# Antibody changes against a Zooshikella Hpt domain-containing protein

Target, the Hpt domain-containing protein from Zooshikella: MEHIDLAALQELQEVMEDEYNQLVETFIRDSEQRIAAMDEALAEHDAEQMRELAHSLKGSCLNMFITPLAHLAREIENLARERQLEPISPLILGLQQEFKTVSRLLKETLTD

Starting antibody Fv, numbered sequentially along each chain: VH: QVQLQHSGGGLEQPGGSLRISCAASGFTLRFSEMSWVRQAPGKGLQWVSTIASITGSTHYADSVRGRFTVSRDTSKNMVYLQMNSLRVEDTALYYCVKEGSDSDFWGQGTLVTVSS VL: DIQMTQSPATLSVSPGETVTLSCRASQSTLGDVAWYRHKAGQAPMILVSGVSYRASGAPARFSGSGYGTEFTLTITSLQSEDFAVYYCLQDNSPSYTFGQGTKVEVK

The predicted pose of the binder on its target:
Amino acid sequence: MEHIDLAALQELQEVMEDEYNQLVETFIRDSEQRIAAMDEALAEHDAEQMRELAHSLKGSCLNMFITPLAHLAREIENLARERQLEPISPLILGLQQEFKTVSRLLKETLTD
Amino acid sequence: QVQLQHSGGGLEQPGGSLRISCAASGFTLRFSEMSWVRQAPGKGLQWVSTIASITGSTHYADSVRGRFTVSRDTSKNMVYLQMNSLRVEDTALYYCVKEGSDSDFWGQGTLVTVSS
Amino acid sequence: DIQMTQSPATLSVSPGETVTLSCRASQSTLGDVAWYRHKAGQAPMILVSGVSYRASGAPARFSGSGYGTEFTLTITSLQSEDFAVYYCLQDNSPSYTFGQGTKVEVK
Repeated sequence: MEHIDLAALQELQEVMEDEYNQLVETFIRDSEQRIAAMDEALAEHDAEQMRELAHSLKGSCLNMFITPLAHLAREIENLARERQLEPISPLILGLQQEFKTVSRLLKETLTD
Repeated sequence: QVQLQHSGGGLEQPGGSLRISCAASGFTLRFSEMSWVRQAPGKGLQWVSTIASITGSTHYADSVRGRFTVSRDTSKNMVYLQMNSLRVEDTALYYCVKEGSDSDFWGQGTLVTVSS
Repeated sequence: DIQMTQSPATLSVSPGETVTLSCRASQSTLGDVAWYRHKAGQAPMILVSGVSYRASGAPARFSGSGYGTEFTLTITSLQSEDFAVYYCLQDNSPSYTFGQGTKVEVK
């Protein structure tokens, strides 16, 4: 299973040079906060907030070539758009698991 | 009711600086992604920058990266765009935009003119 | 960078006609596509988001479709307020790319 398109990420790393590590660290921090906020949105039955969080996570993942996580975020976004929050709870669990793997892989690409 | 009120536009010289502002009401700024979009005279719409909802992370189009800084003050419900090293091609009507659930909301825009 | 290319650049039509506007992305993506109507002197109005979801407040005569790199906006039975410039948008929040626009003008 390819969690990240590493060839595309390597091209991004070459373009970003010294700023690459900050890009990765920002992505991880922002994604952690968005995923945590999804739990709050689900508890509050806030479909608007859920859609906005999933939309932003999907965009961030696509910009980093992280396709499987982007697919999960898109599924959550579409369900939230239709106000179907019950199926989202197990998807958030899958999202958290995939993000843990992605975070580990991204940290392995950091340079000292 | 969502409202976006612009201020701070005007005339500047190339190389100068200007800050434009957007006062938001009717929603909680911290939970909304806010963007700046511009339209130069006779040209189409161009995305300029975005400040992310929860995190406040900032993002820029290549044409303005390093020269423009988007920021917000959630206690005052204000969004700012600091424009440094202005160029003639930065002349445009600048819109503040809030993303919504099934729609978005645009301010009326503020004009920035850069000329010698 | 994803580029969005709109066609035609200009469309001359009569009121009541049905038109289809096209937008092509430079590469396939999972990102969303949105469509805007922009009348002179007014702020742009979103018509469609998520490729095919009509925005709240957008008239029912607007519909979007597409997949891969090809996206369309269809306007049935053009009204006087529909003579305007239309933009597609690649929405990879927090990054965005507008198409160059299609002007729909009265014949």

All structures and binding effects here are computed, and only experiments could confirm them.

## Round 1: VH Ile54→Leu/Ser57→Asn

How does VH Ile54→Leu/Ser57→Asn affect the favourability of binding?

Result: It is predicted to go down, so the starting design remains the parent sequence. Both positions lie in CDR-H2, but neither version is placed reliably on the target, so contacts cannot explain the drop.

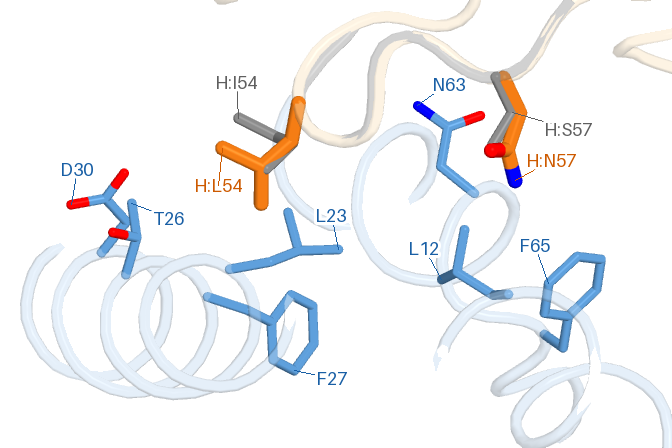
VH Ile54→Leu/Ser57→Asn near target Phe27, Asp30 and Asn63, with the old binder overlaid on the new pose, old side chains gray, new ones orange and target residues blue. Dashes in these pictures mark polar contacts in a single prediction; the text goes by what most predictions agree on, which may be fewer bonds.

## Round 2: VL Leu30→Tyr/Gly50→Gln

Does VL Leu30→Tyr/Gly50→Gln improve on the parent sequence?

Result: No, predicted binding declines. These changes add bulk and polar groups to CDR-L1 and CDR-L2, but the pose stays uncertain and reveals no cause.

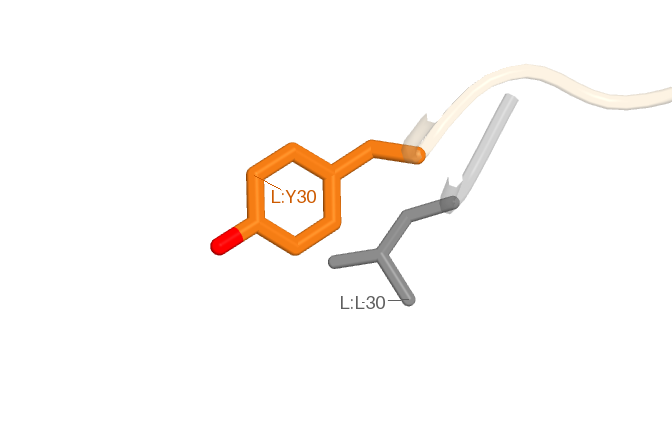
VL Leu30→Tyr, with the old binder overlaid on the new pose and no target residue near enough to draw.

## Round 3: VH Phe31→Lys/Ala52→Glu

Is VH Phe31→Lys/Ala52→Glu a better, worse or equivalent binder?

Result: A far better binder in the prediction, and the new parent sequence. A defined pose emerges. In CDR-H1, VH Lys31 forms salt bridges with target Glu44 and Asp46 and rests against Gln49. In CDR-H2, VH Glu52 pairs with target Arg34 and hydrogen-bonds to Ser56. Complementary charges probably orient the antibody, though neither change is tested alone.

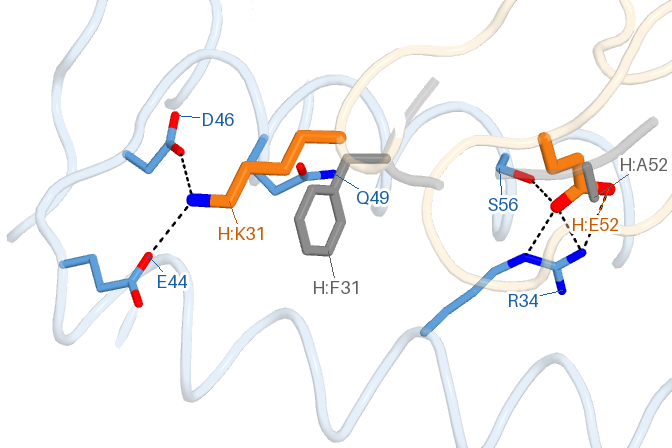
VH Phe31→Lys/Ala52→Glu with target Arg34, Glu44, Asp46, Gln49 and Ser56.

## Round 4: VH Ser32→Asp/Ile54→Phe and VL Leu30→Val/Gly50→Leu

Does VH Ser32→Asp/Ile54→Phe with VL Leu30→Val/Gly50→Leu damage the interface?

Result: Yes, modelled binding suffers greatly. In the parent sequence, VH Ile54 nestles against target Ala37, Gln49 and Leu53, and VL Leu30 against target Leu62, Ala70, His71 and Arg74. VH Ser32 grazes target Glu52, and VL Gly50 grazes target Arg81. The variant has no dependable pose, so disturbed packing or repulsion of the added aspartate are only possibilities.

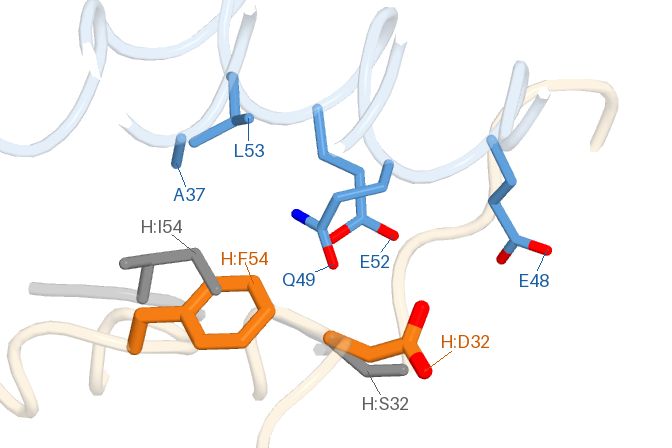
VH Ser32→Asp/Ile54→Phe overlaid on the earlier pose, near target Ala37, Gln49, Glu52 and Leu53.

## Round 5: VH Thr55→Asn and VL Tyr53→Asn

Gain, loss or no change from VH Thr55→Asn with VL Tyr53→Asn?

Result: A predicted loss. VH Thr55 leans on target Asp30, whereas asparagine hydrogen-bonds to Asp30 and Gln33. In CDR-L2, however, VL Asn53 gives up the tyrosine's packing against target Asn78, Arg81 and Glu82. VL Asp32 also loses its salt bridge to target Arg81. These losses may outweigh the new bonds.

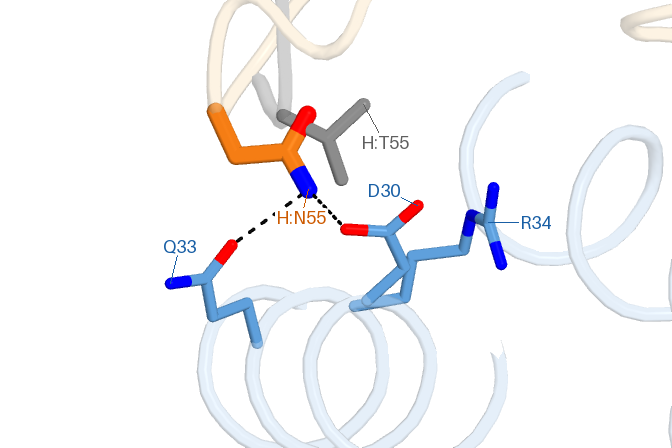
VH Thr55→Asn with target Asp30, Gln33 and Arg34.

## Round 6: VH Thr55→Lys

Would you expect VH Thr55→Lys to help the antibody engage?

Result: No, it is expected to hinder engagement severely. Threonine touches target Asp30, but with lysine no reliable pose remains. Although that aspartate offers an opposite charge, target Arg34 is also nearby and may disfavour a long, positive neighbour.

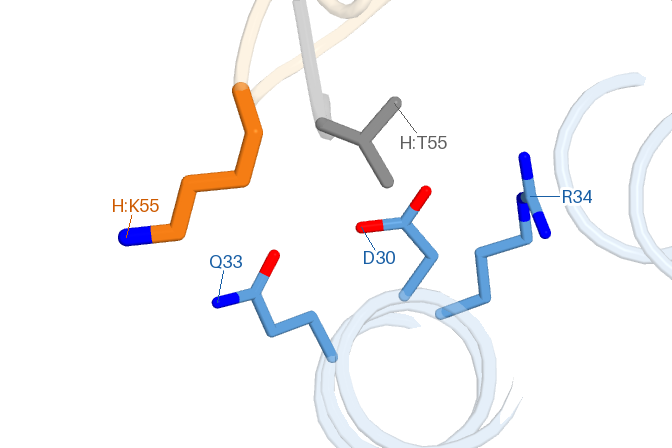
VH Thr55→Lys with target Asp30, Gln33 and Arg34.

## Round 7: VL Ser93→Tyr

What does VL Ser93→Tyr do to the favourability of binding?

Result: It rises sharply in the prediction, and this becomes the parent sequence. The CDR-L3 serine only skims target His55, Gly59, Ser60 and Asn63. Tyrosine lies across target Ser56, Gly59 and Ser60 and hydrogen-bonds to Arg34. Those small helical residues plausibly leave room for a broad ring. The gain comes despite VH Lys31 losing its salt bridge to target Asp46.

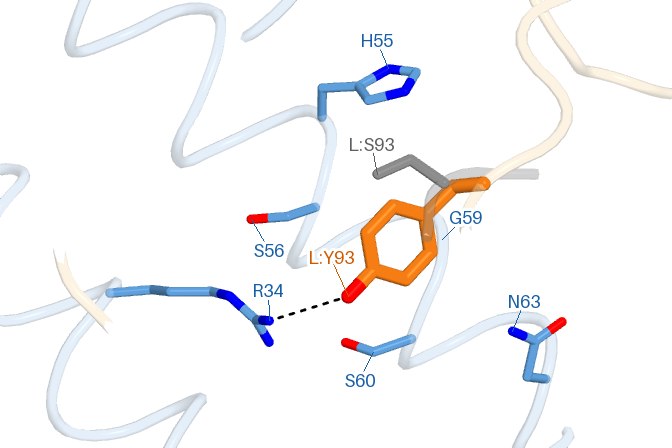
VL Ser93→Tyr with target Arg34, Ser56, Gly59 and Ser60.

## Round 8: VH Ser53→Asp and VL Ser49→Gly

Does VH Ser53→Asp with VL Ser49→Gly improve binding?

Result: No, computed binding declines steeply. VH Ser53 hydrogen-bonds to target Gln49 and Glu52. Aspartate keeps the glutamine bond but sets a negative charge beside the glutamate, probably causing repulsion. The VL framework change removes a faint contact with target Arg81 and may also contribute.

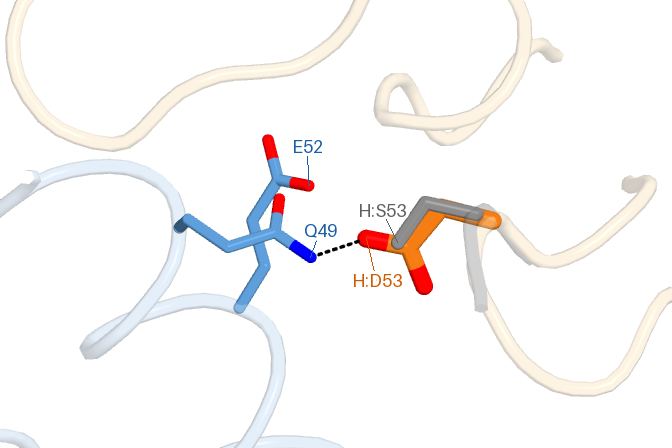
VH Ser53→Asp with target Gln49 and Glu52.

## Round 9: VH Lys31→Leu and VL Tyr93→Ser

VH Lys31→Leu with VL Tyr93→Ser: better, worse or equivalent?

Result: A far worse predicted binder. Leucine cannot form the salt bridges that VH Lys31 now makes with target Glu40 and Glu44. VL Ser93 touches target His55 but surrenders the ring packing and the bond to Arg34. The reversion probably undoes the gain of round 7, while the leucine's share is unknown.

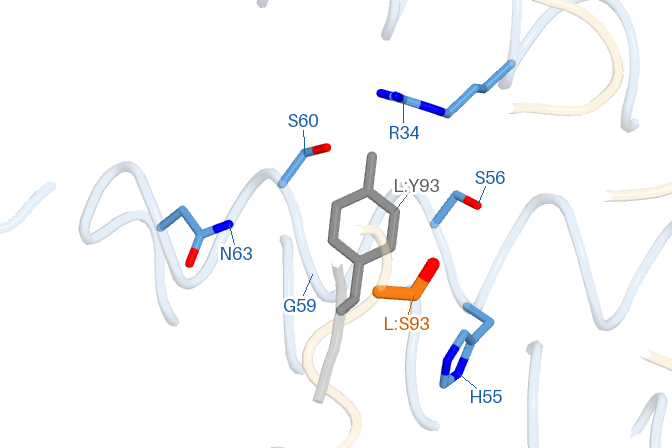
VL Tyr93→Ser with target Arg34, His55, Ser56, Gly59 and Ser60.

## Round 10: VL Asp32→Leu

Is the interface harmed by VL Asp32→Leu?

Result: Yes, predicted binding suffers badly. This CDR-L1 aspartate forms a salt bridge with target Arg81, despite lying near Glu77. Leucine instead meets target His55, and VL Tyr53 loses contact with target Glu82. The charge pair seems worth more than the replacement packing.

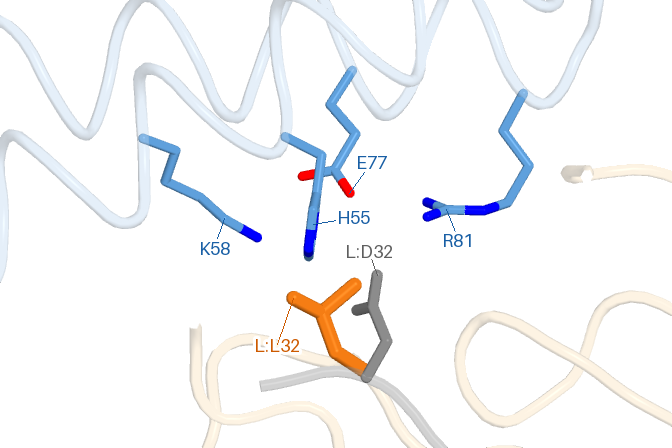
VL Asp32→Leu with target His55, Lys58, Glu77 and Arg81.

## Round 11: VH Glu33→Asp

Does VH Glu33→Asp bring a gain, a loss or no change?

Result: A computed loss. Either acid at this CDR-H1 position presses against the like-charged target Glu52, and aspartate adds a backbone hydrogen bond. However, VH Lys31 and Ser53 lose hydrogen bonds to target Gln49. Shortening the side chain may unsettle its neighbours without relieving repulsion.

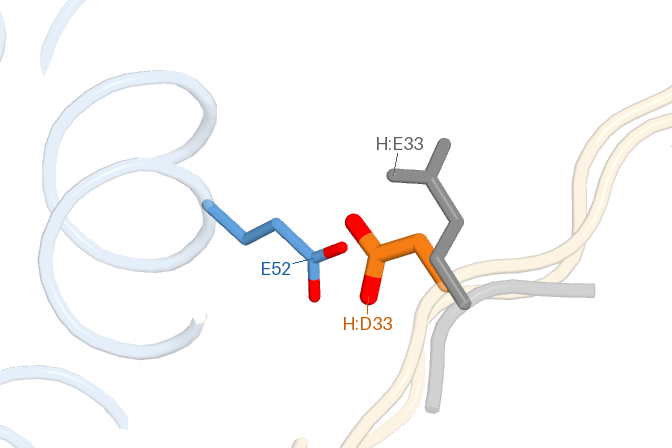
VH Glu33→Asp with target Glu52.

## Round 12: VH Glu33→Trp/Ile54→Thr and VL Asp91→Asn/Pro94→Leu

Should VH Glu33→Trp/Ile54→Thr with VL Asp91→Asn/Pro94→Leu help engagement?

Result: No, modelled engagement is much poorer. VH Trp33 covers target Glu52, His55 and Ser56, VL Asn91 preserves the contacts with target His55, and VL Leu94 closes in on target Asn63. VH Thr54 keeps target Leu53 but loses Ala37 and Gln49. That thinner packing could matter, though the changes cannot be separated.

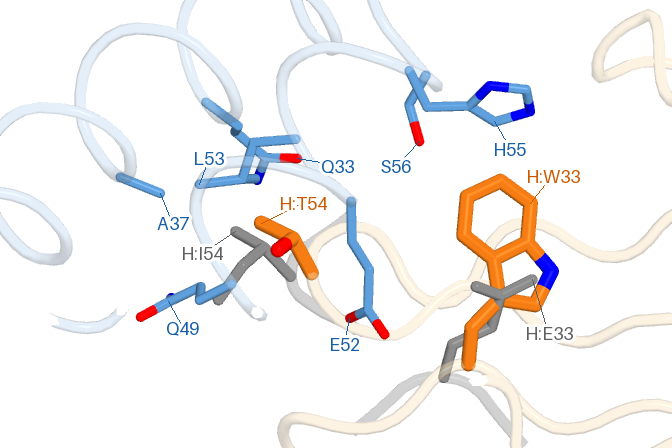
VH Glu33→Trp/Ile54→Thr with target Ala37, Glu52, Leu53 and His55.

## Round 13: VH Glu33→Pro/Ser101→Asn and VL Leu30→Phe/Asn92→Phe

How does the favourability of binding respond to VH Glu33→Pro/Ser101→Asn with VL Leu30→Phe/Asn92→Phe?

Result: It is predicted to go up, and all four changes enter the parent sequence. VH Pro33 still touches target Glu52, without the like charge. In CDR-H3, VH Asn101 bonds to target Glu48 and Arg51, as serine does, and also reaches the backbone of Ala80. VL Phe30 maintains contact with target Leu62, while VL Phe92 covers target Leu62 and Asn63, where asparagine makes no lasting contact. Less repulsion and more nonpolar packing may both contribute.

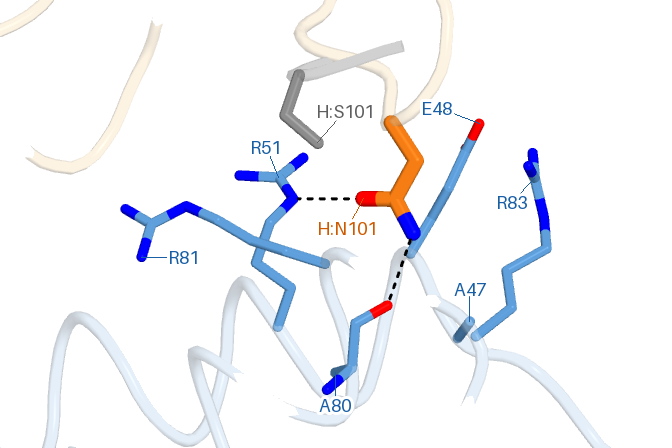
VH Ser101→Asn with target Glu48, Arg51 and Ala80.

## Round 14: VH Thr55→Ile

Compared with the parent sequence, does VH Thr55→Ile bind better?

Result: No, predicted binding is about level, so threonine stays. Isoleucine retains contact with target Asp30 and Arg34 and adds Gln33, but VH Ile54 loses target Gln33 and Leu53. The packing appears merely redistributed.

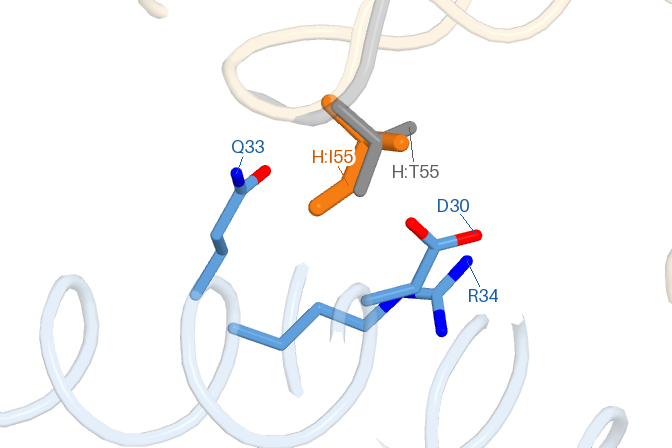
VH Thr55→Ile with target Asp30, Gln33 and Arg34.

## Round 15: VH Thr55→Ser/Gly100→Leu and VL Ser49→Glu/Tyr53→Ile

Is VH Thr55→Ser/Gly100→Leu with VL Ser49→Glu/Tyr53→Ile better, worse or equivalent?

Result: Far worse, by prediction. In the parent sequence, VH Thr55 meets target Asp30 and Arg34, and VH Gly100 brushes target Glu48 and Arg51. VL Ser49 hydrogen-bonds to target Arg81, and VL Tyr53 covers target Asn78, Arg81 and Glu82. The variant cannot be positioned reliably, leaving the cause unresolved.

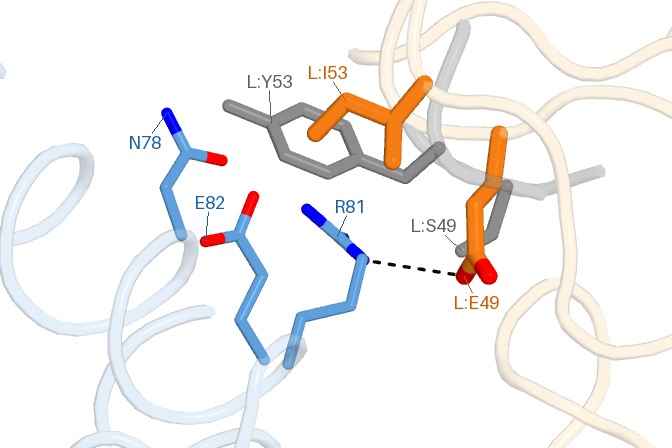
VL Ser49→Glu/Tyr53→Ile with target Asn78, Arg81 and Glu82.

## Round 16: VH Ser53→Leu/Gly100→Ser/Asn101→Ser and VL Phe92→Asn

Does VH Ser53→Leu/Gly100→Ser/Asn101→Ser with VL Phe92→Asn damage the interface?

Result: Yes, binding is expected to suffer heavily. VH Leu53 loses the hydrogen bond to target Glu52, and VH Ser101 loses those to target Glu48, Arg51 and Ala80. VH Ser100, like glycine, hardly reaches the target, and VL Asn92 lets go of target Leu62 and Asn63. These losses probably add up.

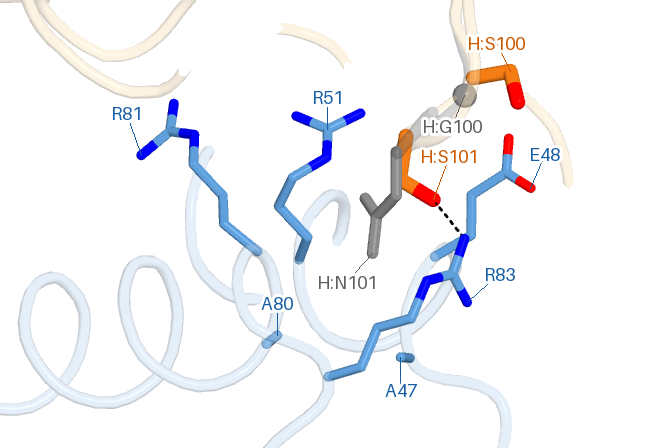
VH Gly100→Ser/Asn101→Ser with target Glu48, Arg51, Ala80 and Arg83.

## Which design comes out best?

The round 13 design is predicted to bind far better than the start, with a confidently modelled interface. It carries VH Phe31→Lys/Glu33→Pro/Ala52→Glu/Ser101→Asn and VL Leu30→Phe/Asn92→Phe/Ser93→Tyr.

Final sequence: VH: QVQLQHSGGGLEQPGGSLRISCAASGFTLRKSPMSWVRQAPGKGLQWVSTIESITGSTHYADSVRGRFTVSRDTSKNMVYLQMNSLRVEDTALYYCVKEGNDSDFWGQGTLVTVSS VL: DIQMTQSPATLSVSPGETVTLSCRASQSTFGDVAWYRHKAGQAPMILVSGVSYRASGAPARFSGSGYGTEFTLTITSLQSEDFAVYYCLQDFYPSYTFGQGTKVEVK

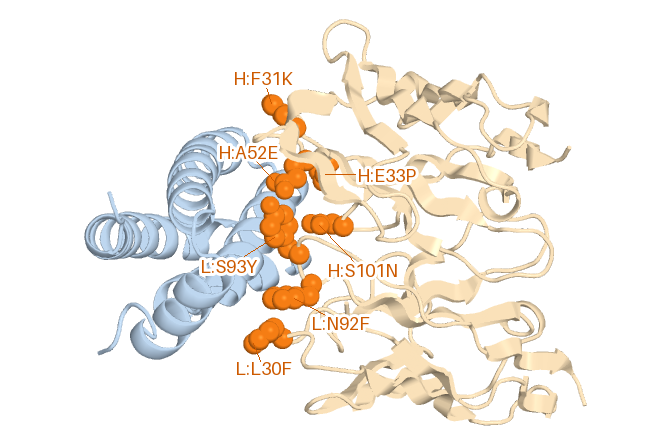
The final complex, with the target pale blue, the binder pale orange and side chains that differ from the start as orange spheres.

## What does this target want from a binder?

The predictions favour complementary charges: VH Lys31 facing target Glu44, VH Glu52 facing target Arg34, and VL Asp32 facing target Lys58 or, in earlier poses, Arg81. The unchanged VH Lys98, Glu99 and Asp102 pair with target Glu48, Arg51 and Arg83, respectively.

They also favour aromatic rings on VL. Tyr93, over target Ser56, Gly59 and Ser60, has the clearest individual support. VL Phe30 and Phe92 near target Leu62, and VL Tyr53 near target Arg81, are supported only in combinations.

On VH, the favoured pattern is uncharged Pro33 and hydrogen-bonding Ser53 beside target Glu52, aliphatic Ile54 against target Ala37 and Leu53, and polar Asn101 by target Glu48 and Arg51, again judged from combined changes. VH position 55 accepts threonine or isoleucine.

The predictions argue against acids beside target Glu52, lysine at VH position 55, and trading salt bridges or ring packing for incidental new contacts.